# Mutating a nanobody against bacterial DOPA 4,5-dioxygenase

The target is a bacterial DOPA 4,5-dioxygenase: MEKDIIKITGFHAHVYFDPMSREAATRIREGLDTKFDVRLGRWHDQPVGPHPKAMYQVAFLPNQFDKVVPWLMLNREGLVILVHPETGNDVADHTDNSLWLGEKLELNIDFLRR

The starting nanobody, numbered sequentially along the chain: QVQLVESGGGLVQPGGSLRLSCAASGFTFENHSMGWFRQDPGKEREFVAALLSEGGITAYADSVKGRFTISRDNAKNTLYLQMNNPKPEDTAVYYCARINSLFRPYNASEYPYWGQGTQVTVSS

This is the structural model for those sequences.
């Protein structure tokens, strides 16, 4: 059954890093801040919620998707990035509806069922 | 580095008009949503107007609808606030801010980039 994309109210990208790649994550963050209409979340230098690594969130509206995501494809410097929609179903958005740049990480989905 | 510089403030009589400008640099101006806020002494900054990055979508505080118009000139990296029919209660310091287009109340505490402000005084 086809699902209507109008249910997508926004997107999140999560830029994952570790201590050795934090400088690259900073460059990505500065590029996003300078170039695109996004909301940058706080730095999480430790795992939080469903996320197995340090990361920060990037939030943007659907009209930014075709600008932000291609830029990340070309400029992520090898960092793993999760992109997912906001549909009101957090579990599906982090699983069936997700887009991974680089390797797919194992998320702690149980945090999302609460 | 992001810089926002307001200008065009001053004394205006009720029923007159004034245009505020905000010169922007350090970011890709046309890709970002912008807003005007204002502040009375001893109070928090309050939302006045927003102009979103795509589609030219605007939003206004109820107190200024129909009187104020937000606009931008991307070639000049400049945001404007046209203030028509100002009232004494519009007296405030006006601030330009870089905001974002995410759906939320336009809450001043959410945004990190502001100008220095320009004083508007509407004579009573």
């Amino acid at each position: 059954m086809e699902k209507d994309i109008i249910k997508i109210t926004g997107f999140h990208a999560h830029v994952y890093f570790d201590p050795m790649s934090r400088e690259a994550a900073t460059r990505i963050r500065e590029g996003l801040d300078t170039k695109f209409d996004v909301r940058l979340g706080r730095w999480h230098d430790q795992p939080v919620g469903p996320h197995p690594k340090a990361m920060y969130q990037v939030a943007f509206l659907p009209n930014q998707f075709d600008k932000v995501v291609p830029w990340l494809m070309l400029n992520r410097e090898g960092l793993v990035i999760l992109v997912h929609p906001e549909t009101g179903n957090d579990v599906a958005d982090h699983t069936d509806n997700s887009l991974w740049l680089g390797e797919k990480l194992e998320l702690n989905i149980d945090f999302l069922r609460r | 580095q992001v810089q926002l510089v307001e200008s065009g403030g001053g004394l205006v009589q009720p029923g007159g008009s004034l245009r505020l400008s905000c010169a922007a640099s350090g970011f890709t101006f046309e890709n970002h949503s912008m807003g005007w806020f204002r502040q009375d002494p001893g109070k928090e900054r309050e939302f006045v107007a927003a102009l979103l990055s795509e589609g030219g979508i605007t939003a206004y505080a109820d107190s200024v609808k129909g009187r104020f118009t937000i606009s931008r000139d991307n070639a000049k990296n400049t945001l404007y606030l046209q203030m028509n029919n100002p009232k004494p209660e519009d007296t405030a310091v006006y601030y330009c801010a870089r905001i974002n287009s995410l759906f939320r109340p336009y809450n001043a505490s959410e945004y990190p980039y502001w100008g220095q402000g320009t004083q508007v005084t509407v004579s009573s």

All structures and outcomes here are computed rather than measured, with each effect read from how the predicted interfaces score against each other.

1. Y113E, in CDR3, is far inferior by the score to the starting nanobody, our initial baseline. The binder's Tyr113 hydrogen bonds to the target's helix residue Asp33 and rests against it. With glutamate there, the model cannot place the nanobody reliably. The likely trouble is that the mutation removes the ring and brings one negative charge close to another.

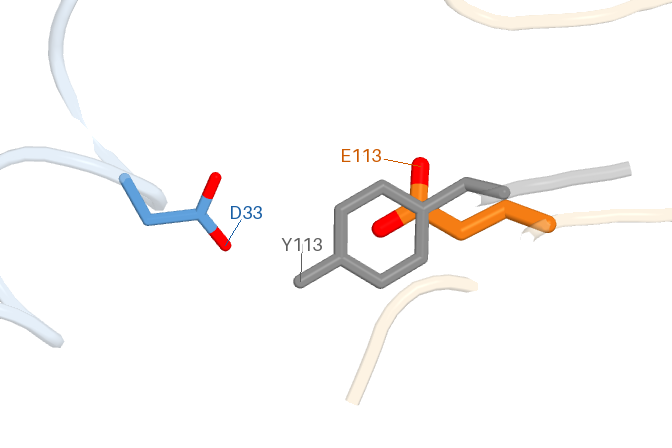
Y113E beside target Asp33, with the old side chain in gray, the new one in orange and the target in blue. Each close-up shows one of several predicted models, with close polar atoms joined by dashes; the text counts only contacts that most of the models share.

2. Y113K puts a positive charge at the same position, and the design is inferior by the score. Lysine could in principle pair with target Asp33, but it forms no lasting contact with the target. The tyrosine's hydrogen bond and packing are lost with nothing to replace them.

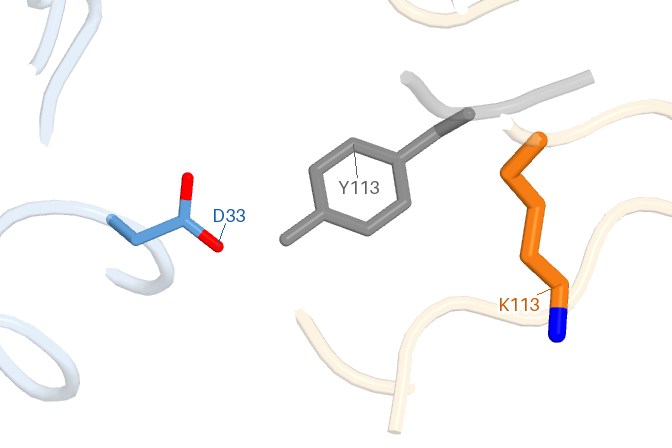
Y113K, shown with target Asp33.

3. With R98H in CDR3, the design is far inferior to the baseline by the score. The binder's Arg98 holds target Asp33 through both a salt bridge and a hydrogen bond to its backbone. The histidine variant has no dependable binding mode. Histidine is shorter and mostly uncharged, so it probably lacks both the reach and the charge for this role.

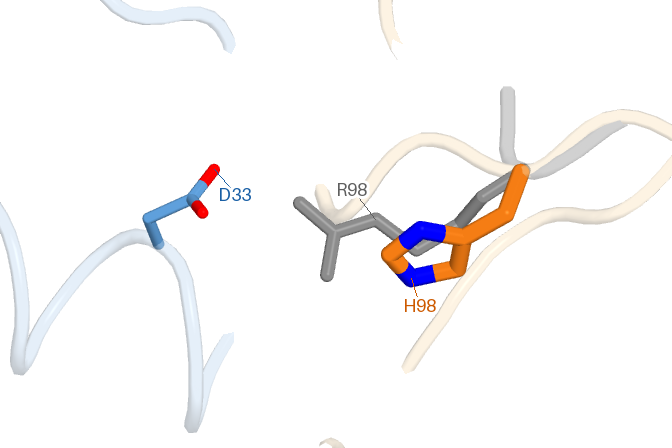
R98H near target Asp33, with the variant overlaid on the earlier design's pose.

4. Y113R is inferior by the score. The new arginine does form a salt bridge with target Asp33, and binder Thr28 gains a hydrogen bond to the backbone of target Thr34. These apparently fail to make up for the tyrosine's packing and hydrogen bond, perhaps because binder Arg98 already supplies a countercharge for that aspartate.

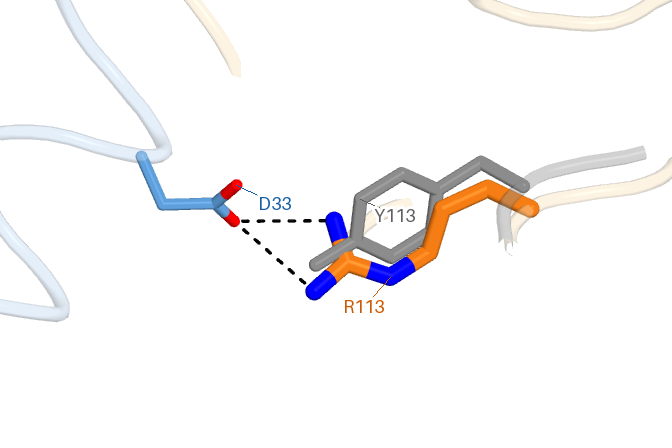
The Y113R mutation next to target Asp33.

5. Combining F27Y and N31I in CDR1 gives a design that is far inferior by the score. In the baseline, binder Phe27 lies against target Thr34, and binder Asn31 hydrogen bonds to the backbone of target Lys35. The mutant's position on the target is uncertain. An isoleucine side chain cannot make that hydrogen bond, and the tyrosine hydroxyl may fit poorly, but the two effects cannot be separated.

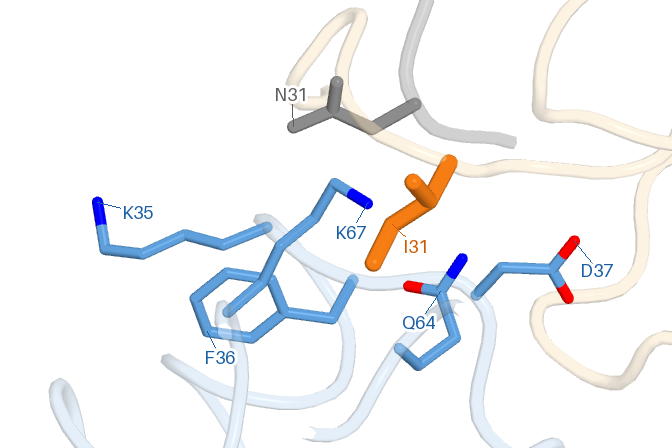
N31I overlaid on the earlier design's pose, with target Lys35, Phe36, Asp37, Gln64 and Lys67.

6. S33Q, also in CDR1, is far inferior by the score. The binder's Ser33 hydrogen bonds to Asp37 in a target loop, and with glutamine the model finds no convincing complex. Glutamine can donate hydrogen bonds too, so its extra length is the more plausible problem.

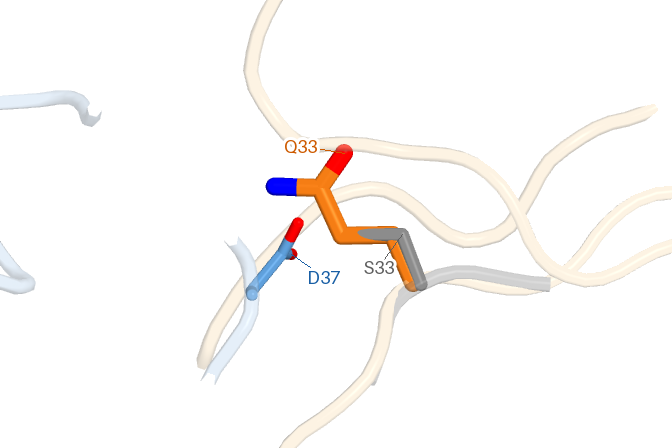
S33Q and target Asp37, with the variant superimposed on the earlier design's pose.

7. G26H in CDR1 together with N100G in CDR3 is far inferior by the score. Both original residues make only glancing contact: binder Gly26 with target Thr34, and binder Asn100 with target Asp37, Val38 and Arg39. Even so, the variant cannot be placed with confidence. The contacts do not explain this, although removing one glycine and adding another could alter the shape of either loop.

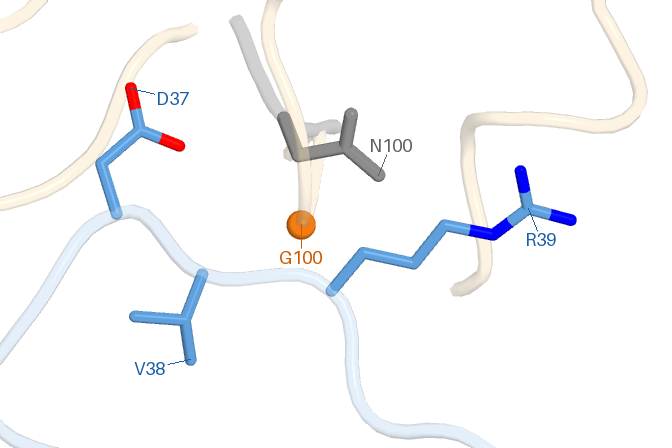
N100G alongside target Asp37, Val38 and Arg39.

8. By the score, Y113H is inferior to the baseline. Histidine offers a ring and can hydrogen bond, but the predicted complex is too uncertain to show whether it reaches target Asp33 as tyrosine does. Taken with the glutamate, lysine and arginine designs, this suggests that the site favors tyrosine's larger, neutral ring with a hydroxyl at its tip.

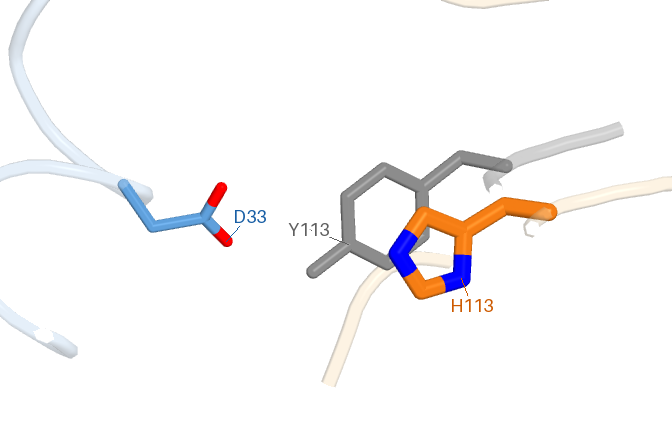
Y113H, drawn with target Asp33.

9. The CDR2 mutation S53W is far inferior by the score. Binder Ser53 sits snugly against target Asp37 and hydrogen bonds to it, whereas the tryptophan variant has no reliable placement. A bulky indole probably cannot fit where the small hydroxyl approaches the carboxylate.

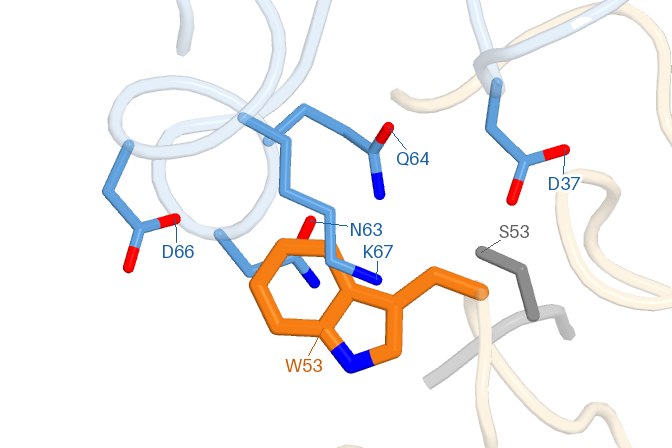
S53W with target Asp37, Asn63, Gln64, Asp66 and Lys67.

10. N100T, in CDR3, is superior by the score and becomes the baseline. The binder's Asn100 grazes target Asp37, Val38 and Arg39, and threonine grazes only the first two, so the contacts offer no clear explanation. One possibility is that the beta-branched side chain steadies the loop in a useful shape.

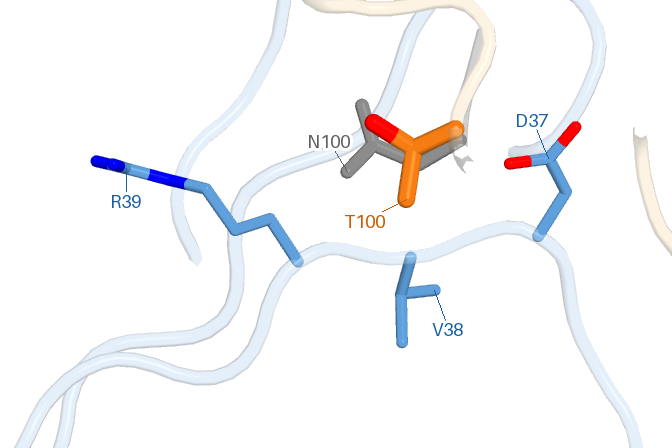
N100T near target Asp37, Val38 and Arg39.

11. Adding F103N in CDR3 gives a design that is superior by the score, and the mutation is carried forward with N100T. In the baseline, binder Phe103 leans on target Arg39, while asparagine has no persistent contact with the target. No new interaction accounts for the gain. A large ring here may hinder the way the rest of the loop settles.

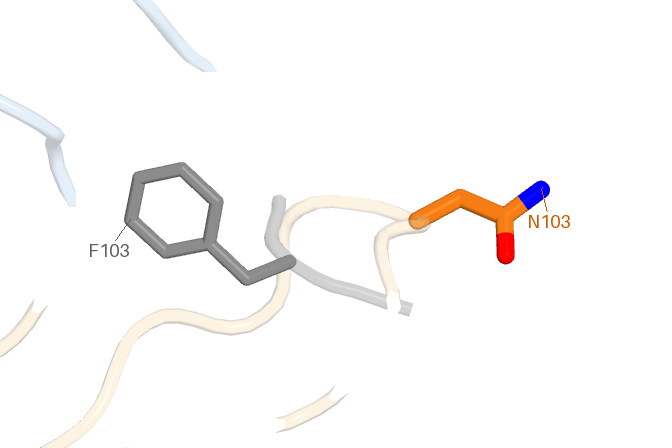
F103N, with the old binder overlaid on the new pose.

12. T28I in CDR1 and L102V in CDR3 are together superior by the score, and both join the baseline. Binder Ile28 keeps threonine's main-chain hydrogen bond with target Thr34 and adds packing against target Lys35, whose side chain has a long nonpolar stretch. Binder Val102 keeps leucine's contacts with target Ala59, Phe60 and Leu61 and also meets target Arg39. Nearby, binder Thr100 now packs against target Val38. Closer nonpolar contact is a reasonable explanation, but neither mutation can be credited alone.

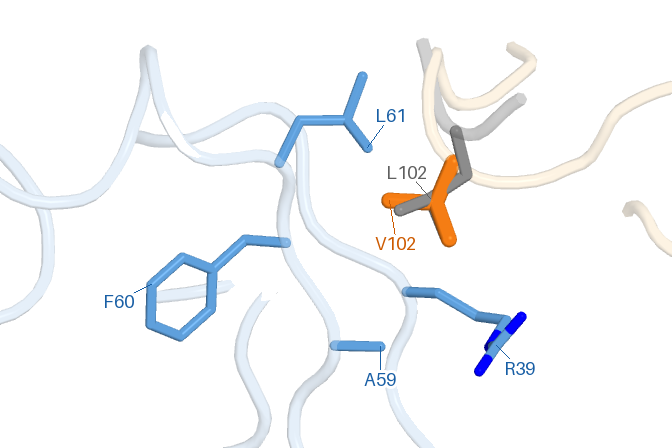
L102V among target Arg39, Ala59, Phe60 and Leu61.

13. P105G, further along CDR3, is superior by the score and is kept as well. Neither proline nor glycine makes sustained contact with the target. The difference appears at binder Thr100, which exchanges packing against target Val38 and Arg39 for a hydrogen bond to target Asp37. Removing proline's backbone constraint may let the loop turn that hydroxyl toward the carboxylate.

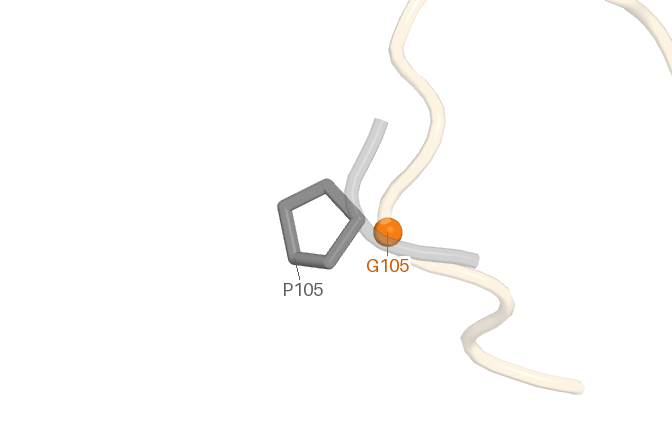
A close-up of the binder's P105G mutation.

14. N103Y is inferior by the score, so asparagine stays. In this baseline, binder Asn103 only brushes target Arg39. Tyrosine packs against that arginine, but binder Phe27 loses its packing on target Thr34. Both aromatic residues seen at this position fare worse than asparagine, which suggests that a ring against target Arg39 comes at a cost to the overall fit.

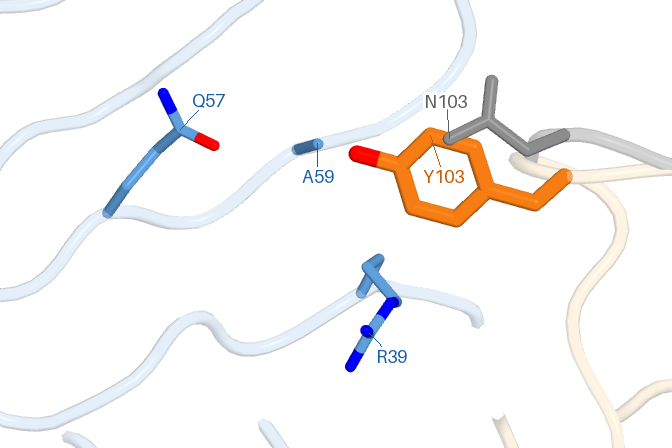
N103Y with target Arg39, Gln57 and Ala59.

15. With S53R in CDR2, the design is far inferior by the score. Serine's hydrogen bond and packing with target Asp37 disappear, and the arginine merely skims target Gln64 without pairing with the aspartate. Binder His32 also loses its packing against target Lys35. As with tryptophan, the side chain seems too large for the site, even with a complementary charge.

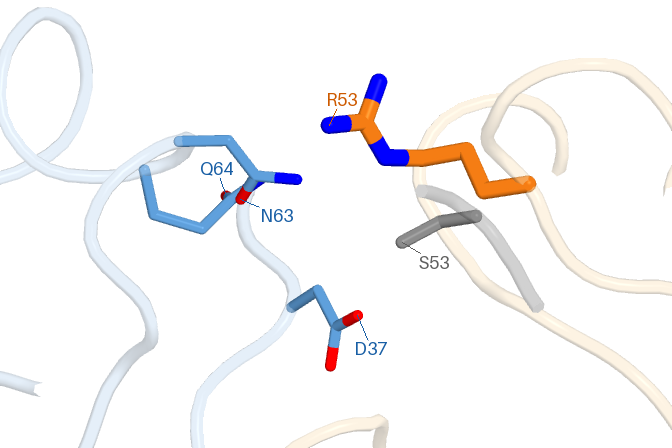
S53R beside target Asp37, Asn63 and Gln64.

16. I99R, in CDR3, is far inferior to the baseline by the score. Isoleucine and arginine both have only marginal contact with target Asp37, but other binder residues are affected. Binder Ser33 loses its hydrogen bond to that aspartate, binder Ser53 stops packing against it, and binder His32 no longer packs against target Lys35. A new hydrogen bond from binder Glu54 to target Asn63 does not compensate. The isoleucine probably supports the surrounding loops in a way that a long, charged side chain cannot.

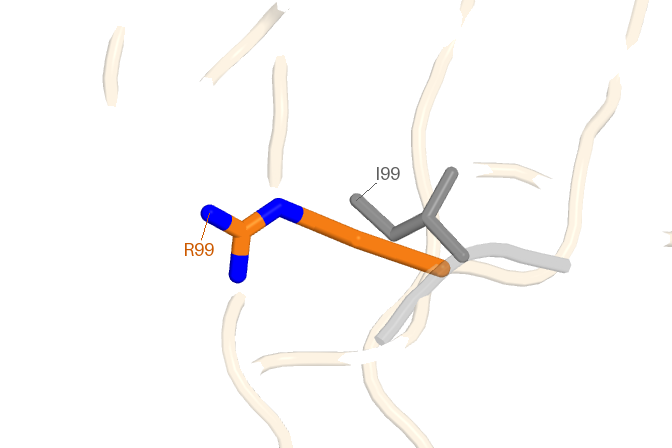
A close-up of the binder's I99R mutation.

17. Pairing N31Y in CDR1 with V102Y in CDR3 is inferior by the score, and neither is kept. Binder Tyr102 retains valine's contacts with target Arg39, Ala59 and Phe60, adds packing with target Leu61 and Glu86, and hydrogen bonds to target His12 and Glu86. Binder Tyr31, however, gives up asparagine's hydrogen bond to the backbone of target Lys35 and only lightly touches target Lys35 and Asp37. The CDR1 loss may outweigh the added CDR3 contacts, though neither mutation is tested alone.

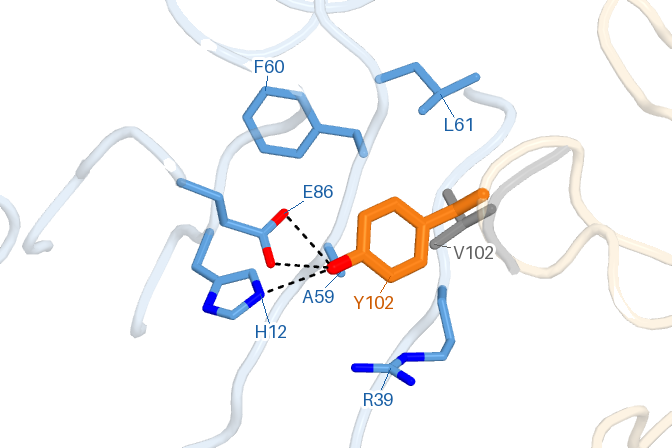
V102Y with target His12, Arg39, Ala59, Phe60, Leu61 and Glu86.

The best overall is design 13, which carries T28I, N100T, L102V, F103N and P105G. It is far superior to the starting nanobody by the score, and its interface is predicted with confidence.

Its sequence is: QVQLVESGGGLVQPGGSLRLSCAASGFIFENHSMGWFRQDPGKEREFVAALLSEGGITAYADSVKGRFTISRDNAKNTLYLQMNNPKPEDTAVYYCARITSVNRGYNASEYPYWGQGTQVTVSS

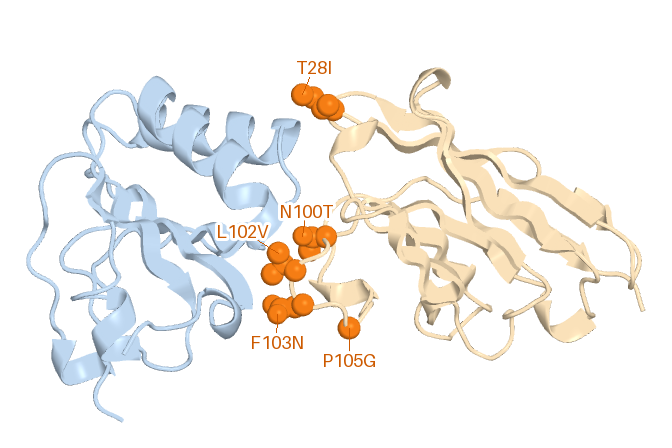
The whole final complex, with the target in pale blue, the binder in pale orange and the side chains that differ from the start as orange spheres.

For a binder against this site, the predictions favor small hydroxyl side chains around target Asp37. The binder's Ser33, Ser53, Thr100 and Ser101 all hydrogen bond to it, drawing on every CDR. At target Asp33, they favor the salt bridge from binder Arg98 together with the ring and hydroxyl of binder Tyr113. Between those aspartates, binder Asn31 and His32 bond to the target's backbone, as does the main chain of binder Ile28.

Around this polar core, the favored design packs binder Phe27 against target Thr34, binder Ile28 against target Lys35, binder Glu54 against target Asn63, and binder Val102 against target Arg39, Ala59 and Phe60. Binder positions with little direct contact matter too, with isoleucine preferred at 99, asparagine at 103 and glycine at 105.

The predictions disfavor long or bulky side chains at binder positions 33 and 53, histidine at 98, arginine at 99, an aromatic ring at 103, and charged residues or histidine at 113. An added salt bridge or a larger contact patch does not by itself improve predicted binding here, so check what each mutation does to the rest of the interface.